The target is the outer membrane lipoprotein Blc from Gammaproteobacteria.

Target sequence: MAAHRIALILASLIAGCSGNVRPITPVAEVDLDRFMGDWYVIAHIPSRPEREAYNAIENYRRADDGKILTRFRYRDGGYDRPVETMHPVGTVKAGTGNAIWGMQFIWPIQAEYVVVYLSPDYSQTIIGRSKRDYAWIMARTPSISEPDYQRHLARLRELGYRLDDLRKVPQTWPEPATP

Starting nanobody, numbered sequentially along the chain: QVQLQESGGGLVAAGGSLRLSCAASGNTFGIFKMGWYRQAPGKERELVASIESNGYTNYADSVKGRFTISRDNAKNTVYLAMASLKPEDTAVYYCAARGFSGLDAPGFLPGAKKYWGQGTQVTVSS

The two are predicted to dock like this:
């Protein structure tokens, strides 16, 4: 099982791939309209040794054709660094309760994006992948309580993630005016 | 490694047009964004326009409506069509690219490498 990427739908070629990969369990249902808007990135796996994101926010908006227009903004390596942006497009997988999307950063690849936790008030969420290679803890606020954070780490471990490369994303708001 | 080669710069009268090209070669798999920056004498390098692999474009306010960026994903080449050029557009124009190091590392966050061309001079005479 498991060709690279696209293992879900586009890997209909079925190259079974990574050893013992159990599919990651999504939440049962996501109300997409409530899910839209800003999500502060609280922590992610993996962290990168070269540069780290600061003040990262993911914004989601529904397009008229049902796709999810995404704006990721962050500062690359420090609060005083220029803002970087990416605008991947999400395609929601039918029959998944809106909890599994394909995210396109590089045409024509659809990267798996799974909502694996969503608080009942839609204030905190965890995004994961069946390969357990990437994860994102996100919230409507730039910080969350330490107990909430520890519960999210426990959830990631239960889902089969290793946390060795997890990094909290520094969040300091408001930002000063850019010169 | 990725190498970026610009072409199309030159001298043009105000109100004129130029078209810049930038071809990426080498290990170009995983490039998700390409674009143009410029640097005028005594100024910092600034973004002019960028285009993502999925077609999303972004423009500096100073060039909106006058410049158009486009991309040929099969050729890993970006183009900057510059119209209604002003003396203020005079600068060295640099091609830039951002790429992930592997197929299975689609990052929402930093970790992508940034590559630069050597630059091409655009001079707009009044």
């Amino acid at each position: 099982m498991a060709a690279h990427r696209i293992a879900l739908i586009l890997a209909s070629l079925i190259a079974g791939c990574s050893g013992n990969v159990r599919p990651i369990t999504p939440v049962a249902e996501v109300d997409l309209d409530r899910f839209m808007g800003d999500w502060y990135v609280i922590a992610h796996i993996p962290s990168r040794p070269e540069r780290e994101a600061y003040n990262a926010i993911e914004n989601y908006r529904r397009a008229d054709d049902g796709k999810i227009l995404t704006r990721f903004r962050y500062r690359d390596g420090g609060y005083d660094r220029p803002v970087e942006t990416m605008h991947p497009v999400g395609t929601v997988k039918a029959g998944t309760g809106n909890a599994i999307w394909g995210m396109q950063f590089i045409w024509p690849i659809q990267a798996e994006y799974v909502v694996v936790y969503l608080s009942p008030d839609y204030s905190q969420t965890i995004i994961g992948r069946s390969k357990r290679d990437y994860a994102w803890i996100m919230a409507r606020t730039p910080s969350i309580s330490e107990p909430d954070y520890q519960r999210h780490l426990a959830r990631l471990r239960e889902l089969g993630y290793r946390l060795d490369d997890l990094r909290k994303v520094p969040q300091t708001w408001p930002e000063p005016a850019t010169p | 490694q990725v190498q970026l080669q610009e072409s199309g710069g030159g001298l043009v009268a105000a109100g004129g047009s130029l078209r810049l090209s930038c071809a990426a070669s080498g290990n170009t798999f995983g490039i998700f964004k390409m674009g143009w920056y410029r640097q005028a004498p005594g100024k910092e390098r600034e973004l002019v326009a960028s285009i993502e692999s999925n077609g999303y474009t972004n423009y500096a306010d100073s060039v909106k409506g006058r410049f158009t960026i486009s991309r040929d994903n099969a050729k890993n080449t970006v183009y900057l069509a510059m119209a209604s050029l002003k003396p203020e557009d005079t600068a060295v124009y640099y091609c830039a690219a951002r790429g992930f190091s592997g197929l299975d590392a689609p990052g929402f966050l930093p970790g992508a490498k940034k590559y630069w061309g050597q630059g091409t001079q655009v001079t707009v005479s009044s």

Every structure and binding outcome here is a computer prediction, and none has been measured in the lab.

What do Glu52→Phe, Ser53→Val and Ala105→Ile do to the nanobody? Glu52 lies against target Met86 and hydrogen-bonds to target His87. Ser53, also in CDR2, meets target Ile106 and bonds to Trp107's backbone, while Ala105 grazes target Tyr134.

Prediction: Computed binding goes down sharply, with no reliable pose. Phenylalanine cannot replace glutamate's hydrogen bonds, a plausible cause, though three simultaneous swaps blur the blame.

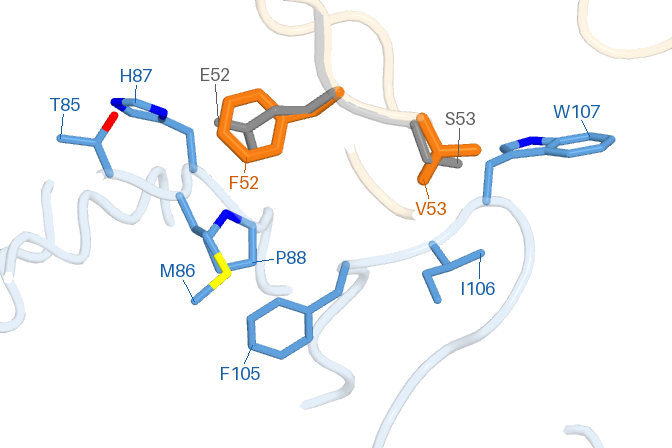
Glu52→Phe and Ser53→Val on the earlier pose near target Met86, His87 and Ile106, with old side chains gray, new ones orange and target residues blue. These views use one predicted model apiece and draw its polar contacts as dashes; the text follows the consensus of the predictions, so the two can differ.

How about Phe29→Ile, Phe32→Arg and Asp104→Thr? In CDR1, Phe32 rests on target Met86 and Ile106. Phe29 only brushes target Ile109, as Asp104 does target Tyr134.

Prediction: The swaps are expected to hurt badly, and the nanobody finds no convincing placement. Arginine's charge probably suits those two greasy neighbors poorly.

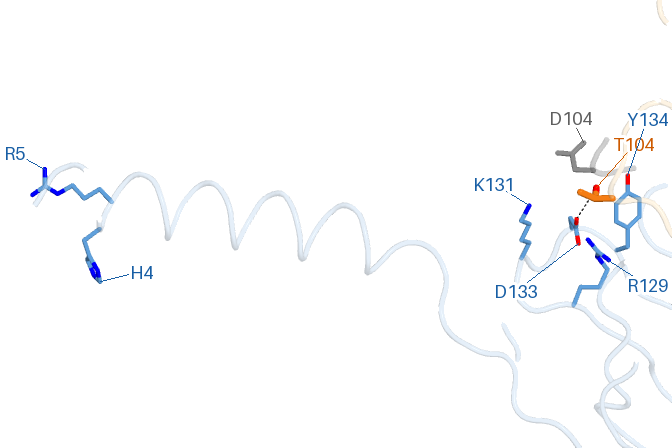
Asp104→Thr near target Arg129, Asp133 and Tyr134.

What follows from Ile31→Phe, Arg98→Glu and Ala105→Ile? Arg98, in CDR3, forms a salt bridge with target Glu84. Ile31 and Ala105 skim target Ile106 and Tyr134, respectively.

Prediction: This is a far poorer predicted binder, with an uncertain pose. The charge reversal would put one acid beside another, so repulsion may contribute.

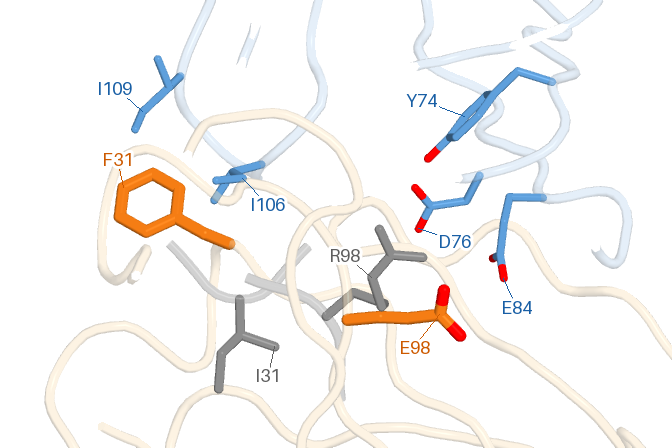
Ile31→Phe and Arg98→Glu on the earlier pose, with target Asp76, Glu84 and Ile106.

Where do Phe32→His, Tyr56→Arg and Asp104→Tyr lead? Phe32 covers target Met86 and Ile106, Tyr56 leans on target His87, and Asp104 hardly reaches target Tyr134.

Prediction: The step is predicted to be severely damaging, leaving no trustworthy complex. Two aromatic contact residues become more polar, which may weaken their packing.

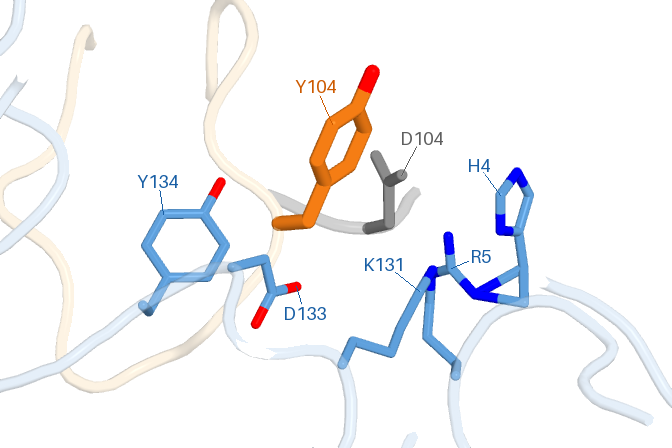
Asp104→Tyr on the earlier pose, near target Lys131 and Tyr134.

What happens with Phe32→Leu, Asp104→Ala and Pro106→Ile? Phe32 contacts target Met86 and Ile106, Asp104 grazes target Tyr134, and CDR3's Pro106 sits against target Phe105 and Ala111.

Prediction: The swaps are predicted to be tolerated, without displacing the running best. Leu32 keeps both partners, suggesting that a hydrophobic side chain suffices without a ring. Ala104 stays peripheral, the new Ile106 retains only target Phe105, and binder Phe108 loses target Tyr113.

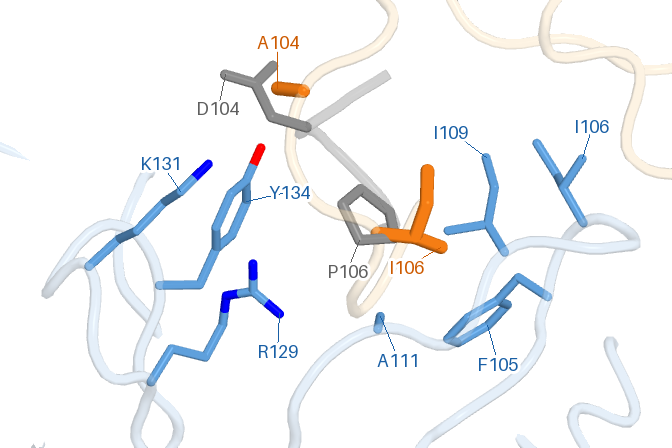
Pro106→Ile and Asp104→Ala with target Phe105, Ala111 and Tyr134.

How does the design respond to Ser53→Tyr, Arg98→Gly and Asp104→Tyr? Ser53 bonds to target Trp107's backbone, Arg98 pairs with target Glu84, and Asp104 is at the fringe by target Tyr134.

Prediction: Computed binding goes down, and the pose shifts. Tyr53 lies on target Ile106 and Trp107, and Tyr104 hydrogen-bonds to target Glu58 and Tyr60, but Gly98 has no lasting contact. Binder Asn54, Phe100 and Phe108 each lose a partner, so the new rings may be accommodated at the expense of existing contacts.

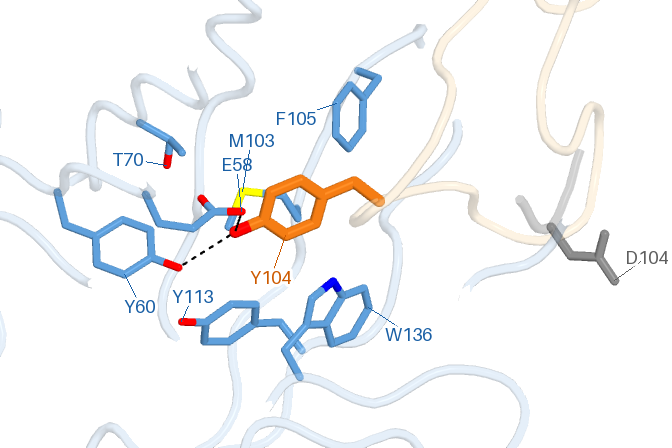
Asp104→Tyr with target Glu58, Tyr60 and Phe105, the old binder laid onto the new pose.

What comes of Lys33→Arg, Tyr56→His and Asp104→Glu? Lys33 hydrogen-bonds to target Thr85's backbone, Tyr56 rests on target His87, and Asp104 brushes target Tyr134.

Prediction: The swaps are predicted to diminish binding. Yet Arg33 adds a salt bridge to target Glu84, His56 bonds to target His87, and Glu104 settles against target Tyr134. Binder Phe108 loses target Tyr113, but that also happened in the tolerated step, so the contacts do not explain the drop.

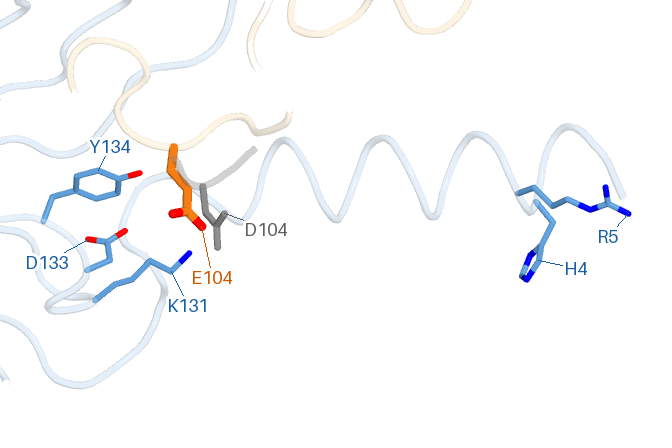
Asp104→Glu beside target Lys131, Asp133 and Tyr134.

What about Tyr56→Asp, Asp104→Leu and Pro110→Lys? Tyr56 contacts target His87, Asp104 skims target Tyr134, and CDR3's Pro110 nestles against target Ala53 and Tyr74.

Prediction: The result is a much poorer predicted binder with no dependable pose. Charged side chains replace two packing rings, and losing proline may also loosen the loop.

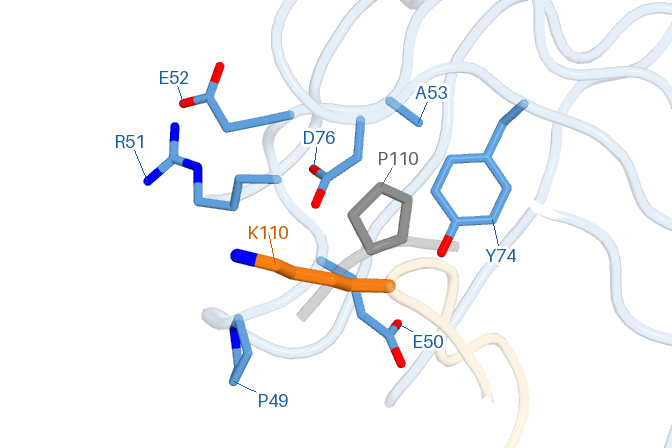
Pro110→Lys near target Arg51, Ala53 and Tyr74.

How do Phe32→Leu, Glu52→Met and Ser53→Asn fare? Phe32 lies on target Met86 and Ile106, while Glu52 and Ser53 hydrogen-bond to target His87 and Trp107, respectively.

Prediction: Computed binding goes down steeply, and the placement becomes unclear. Leu32 was tolerated earlier, so suspicion falls on CDR2, where methionine has roughly glutamate's reach but lacks its hydrogen-bonding oxygens.

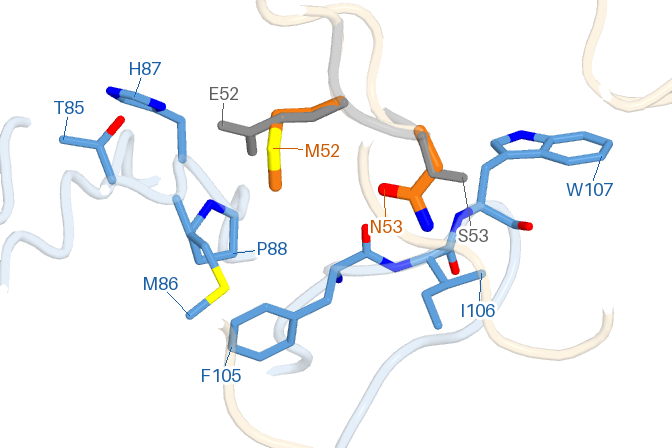
Glu52→Met and Ser53→Asn on the earlier pose, with target Met86, His87 and Trp107.

What is the effect of Lys33→Tyr, Leu103→Tyr and Pro110→Asp? Lys33 bonds to target Thr85, Pro110 contacts target Ala53 and Tyr74, and Leu103 has no regular partner.

Prediction: The step is expected to hurt greatly. In a shifted pose, Tyr103 bonds to target Ser47 and Glu50, but Tyr33 and Asp110 hold nothing steadily. Binder Glu52 and Phe108 also lose packing, and these losses likely outweigh the gains.

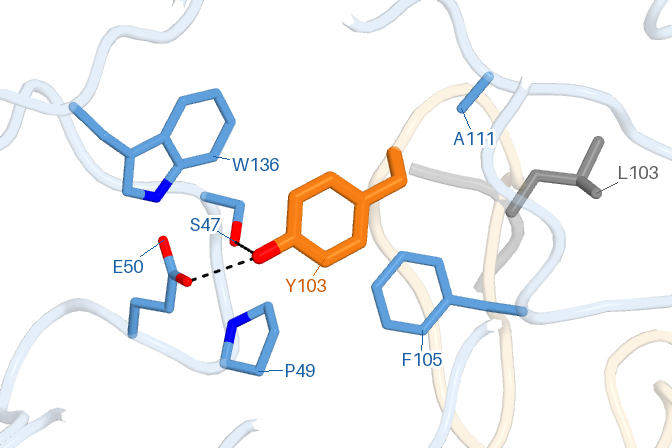
Leu103→Tyr with target Ser47, Glu50 and Trp136, the old binder laid onto the new pose.

What do Arg98→His, Pro106→Asn and Gly107→Phe bring? Arg98 pairs with target Glu84, Pro106 touches target Phe105 and Ala111, and Gly107 grazes target Met86 and Phe105.

Prediction: Computed binding holds about level, and the running best stays. His98 only skims target Glu84, Asn106 meets target Arg129, and Phe107 makes little contact. The salt bridge therefore seems dispensable, at least in this combination.

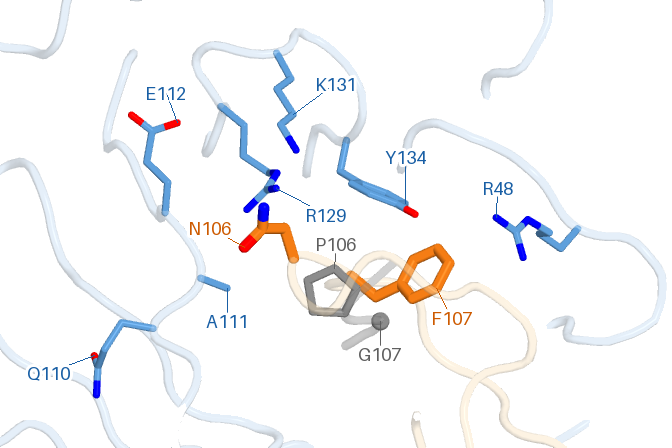
Pro106→Asn and Gly107→Phe near target Arg48, Ala111 and Arg129.

And Glu52→Tyr, Arg98→His and Phe100→His? Glu52 bonds to target His87, Arg98 pairs with target Glu84, and CDR3's Phe100 sits among target Met86, Phe105 and Ile106.

Prediction: The swaps are predicted to be highly damaging, with no credible pose. His98 was just tolerated, pointing instead to the lost glutamate or a more polar ring on the hydrophobic patch.

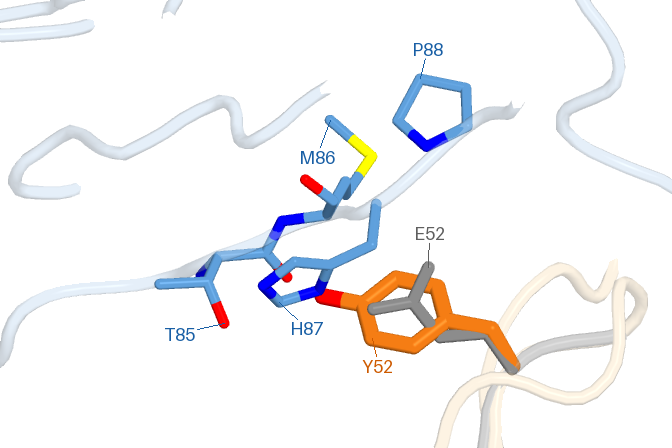
Glu52→Tyr on the earlier pose, beside target Met86 and His87.

Where do Phe100→Trp, Ala105→Lys and Gly107→Arg leave the design? Phe100 contacts target Met86, Phe105 and Ile106. Ala105 brushes target Tyr134, and Gly107 brushes target Met86 and Phe105.

Prediction: They are predicted to diminish binding drastically, and no settled arrangement emerges. A bigger ring and two long, positive side chains may crowd a largely nonpolar surface.

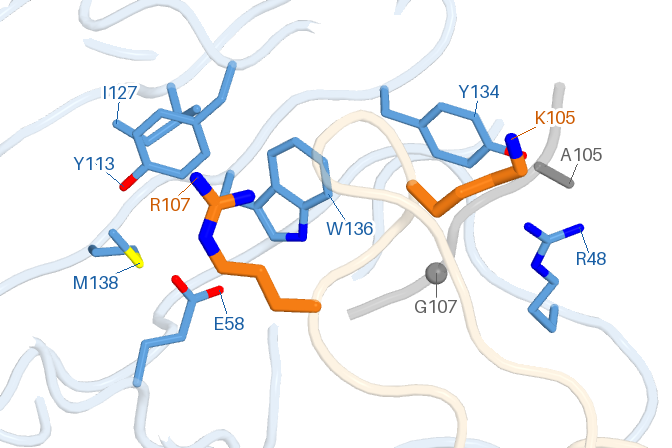
Gly107→Arg and Ala105→Lys on the earlier pose, near target Arg48, Tyr134 and Trp136.

What happens with Phe32→Val, Asn58→Glu and Gly111→Leu? Phe32 rests on target Met86 and Ile106, while Asn58 in CDR2 and Gly111 in CDR3 have no consistent partners.

Prediction: Computed binding goes up, and all three swaps enter the running best. Val32 keeps both contacts, and the new Glu58 hydrogen-bonds to target Thr85. Leu111 lies against target Arg48 and Tyr134, its backbone bonding to target Arg51, and binder Lys33 gains target Met86. Engaging two idle positions while keeping position 32 hydrophobic probably helps, though no swap is isolated.

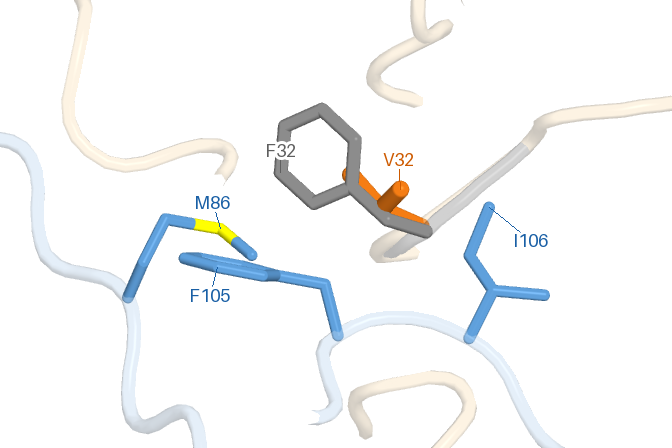
Phe32→Val with target Met86, Phe105 and Ile106.

How does this design take Lys33→Ser, Glu58→Tyr and Leu103→Trp? Binder Lys33 and Glu58 both hydrogen-bond to target Thr85, Lys33 also touches target Met86, and Leu103 grazes target Ile109.

Prediction: This is a poorer predicted binder than the running best. None of the new side chains keeps a steady contact. Binder Tyr56 and Arg98 pick up hydrogen bonds, but apparently cannot make up for the lost grip on target Thr85.

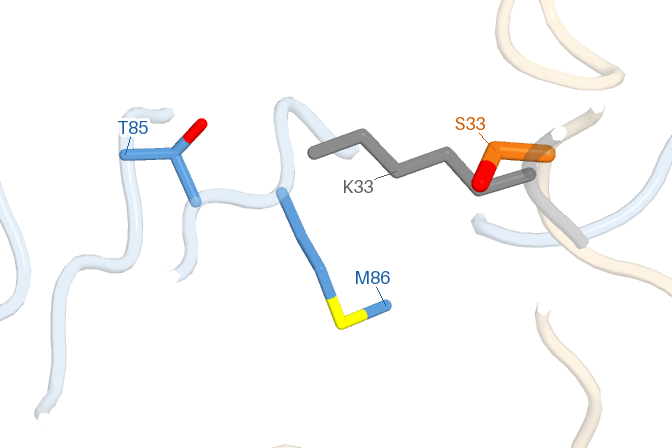
Lys33→Ser beside target Thr85 and Met86.

What do Gly30→Leu, Ser53→Ala and Pro106→Val do to the running best? Gly30 skims target Ile106, Ser53 lies against it, and Pro106 contacts target Phe105.

Prediction: The swaps are predicted to boost binding and are carried forward. Ala53 keeps target Ile106, Leu30 lightly touches target Ile106 and Ile109, and Val106 moves onto Ile109, joined by binder Leu103. Binder Asp104's backbone gains a bond to target Tyr134. Better hydrophobic packing may outweigh a cost at binder Arg98, which loses a salt bridge to target Asp76 and nears the like-charged target Arg48.

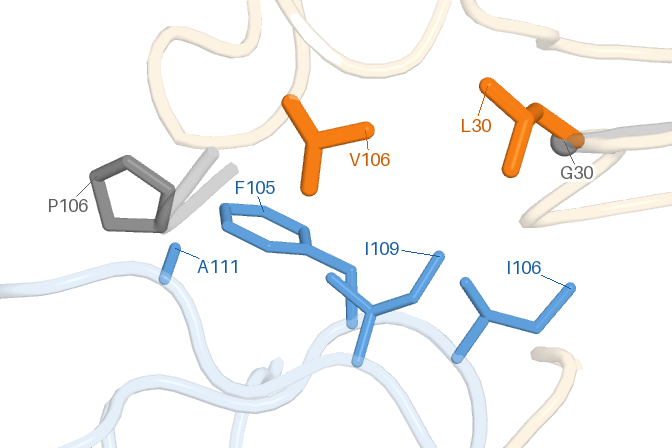
Pro106→Val and Gly30→Leu with target Phe105, Ile106 and Ile109, the old binder laid onto the new pose.

That design is the overall best, a far better predicted binder than the start, with a confidently modelled interface. It carries Gly30→Leu, Phe32→Val, Ser53→Ala, Asn58→Glu, Pro106→Val and Gly111→Leu.

Final sequence: QVQLQESGGGLVAAGGSLRLSCAASGNTFLIVKMGWYRQAPGKERELVASIEANGYTEYADSVKGRFTISRDNAKNTVYLAMASLKPEDTAVYYCAARGFSGLDAVGFLPLAKKYWGQGTQVTVSS

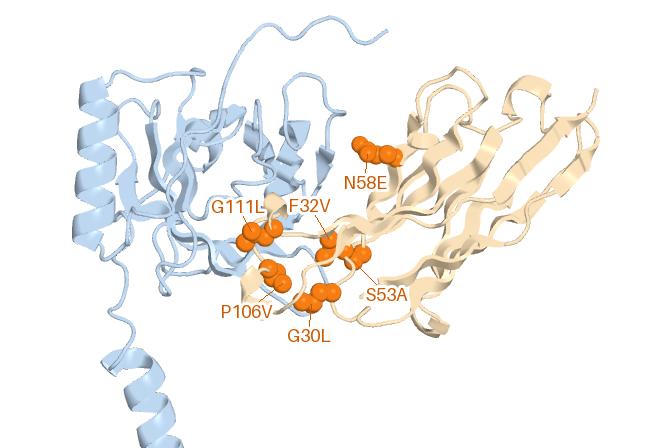
The whole final complex, target pale blue and binder pale orange, with side chains that differ from the start as orange spheres.

So what does Blc want from a binder? The predictions favor hydrophobic cover for target Met86, Phe105, Ile106 and Ile109, supplied by binder Val32, Ala53, Phe100, Leu103 and Val106. Along target Thr85 to His87, they favor hydrogen-bonding side chains at binder Lys33, Glu52 and Glu58, with Tyr56's ring against His87. Binder Phe108, Leu109, Pro110 and Leu111 provide nonpolar packing around target Pro46, Phe72, Tyr74, Tyr134 and Trp136, while binder Arg98 and Lys114 offer positive charge to target Glu84.

The predictions disfavor polar or charged residues at binder position 32, charges at 110, an acid at 98, and replacing Lys33, Glu52, Tyr56 or Phe100, though each warning rests on combined swaps. Extra contacts alone are no guarantee: the favored designs keep the polar anchors, use compact aliphatic side chains on the hydrophobic patch, and give idle positions a partner.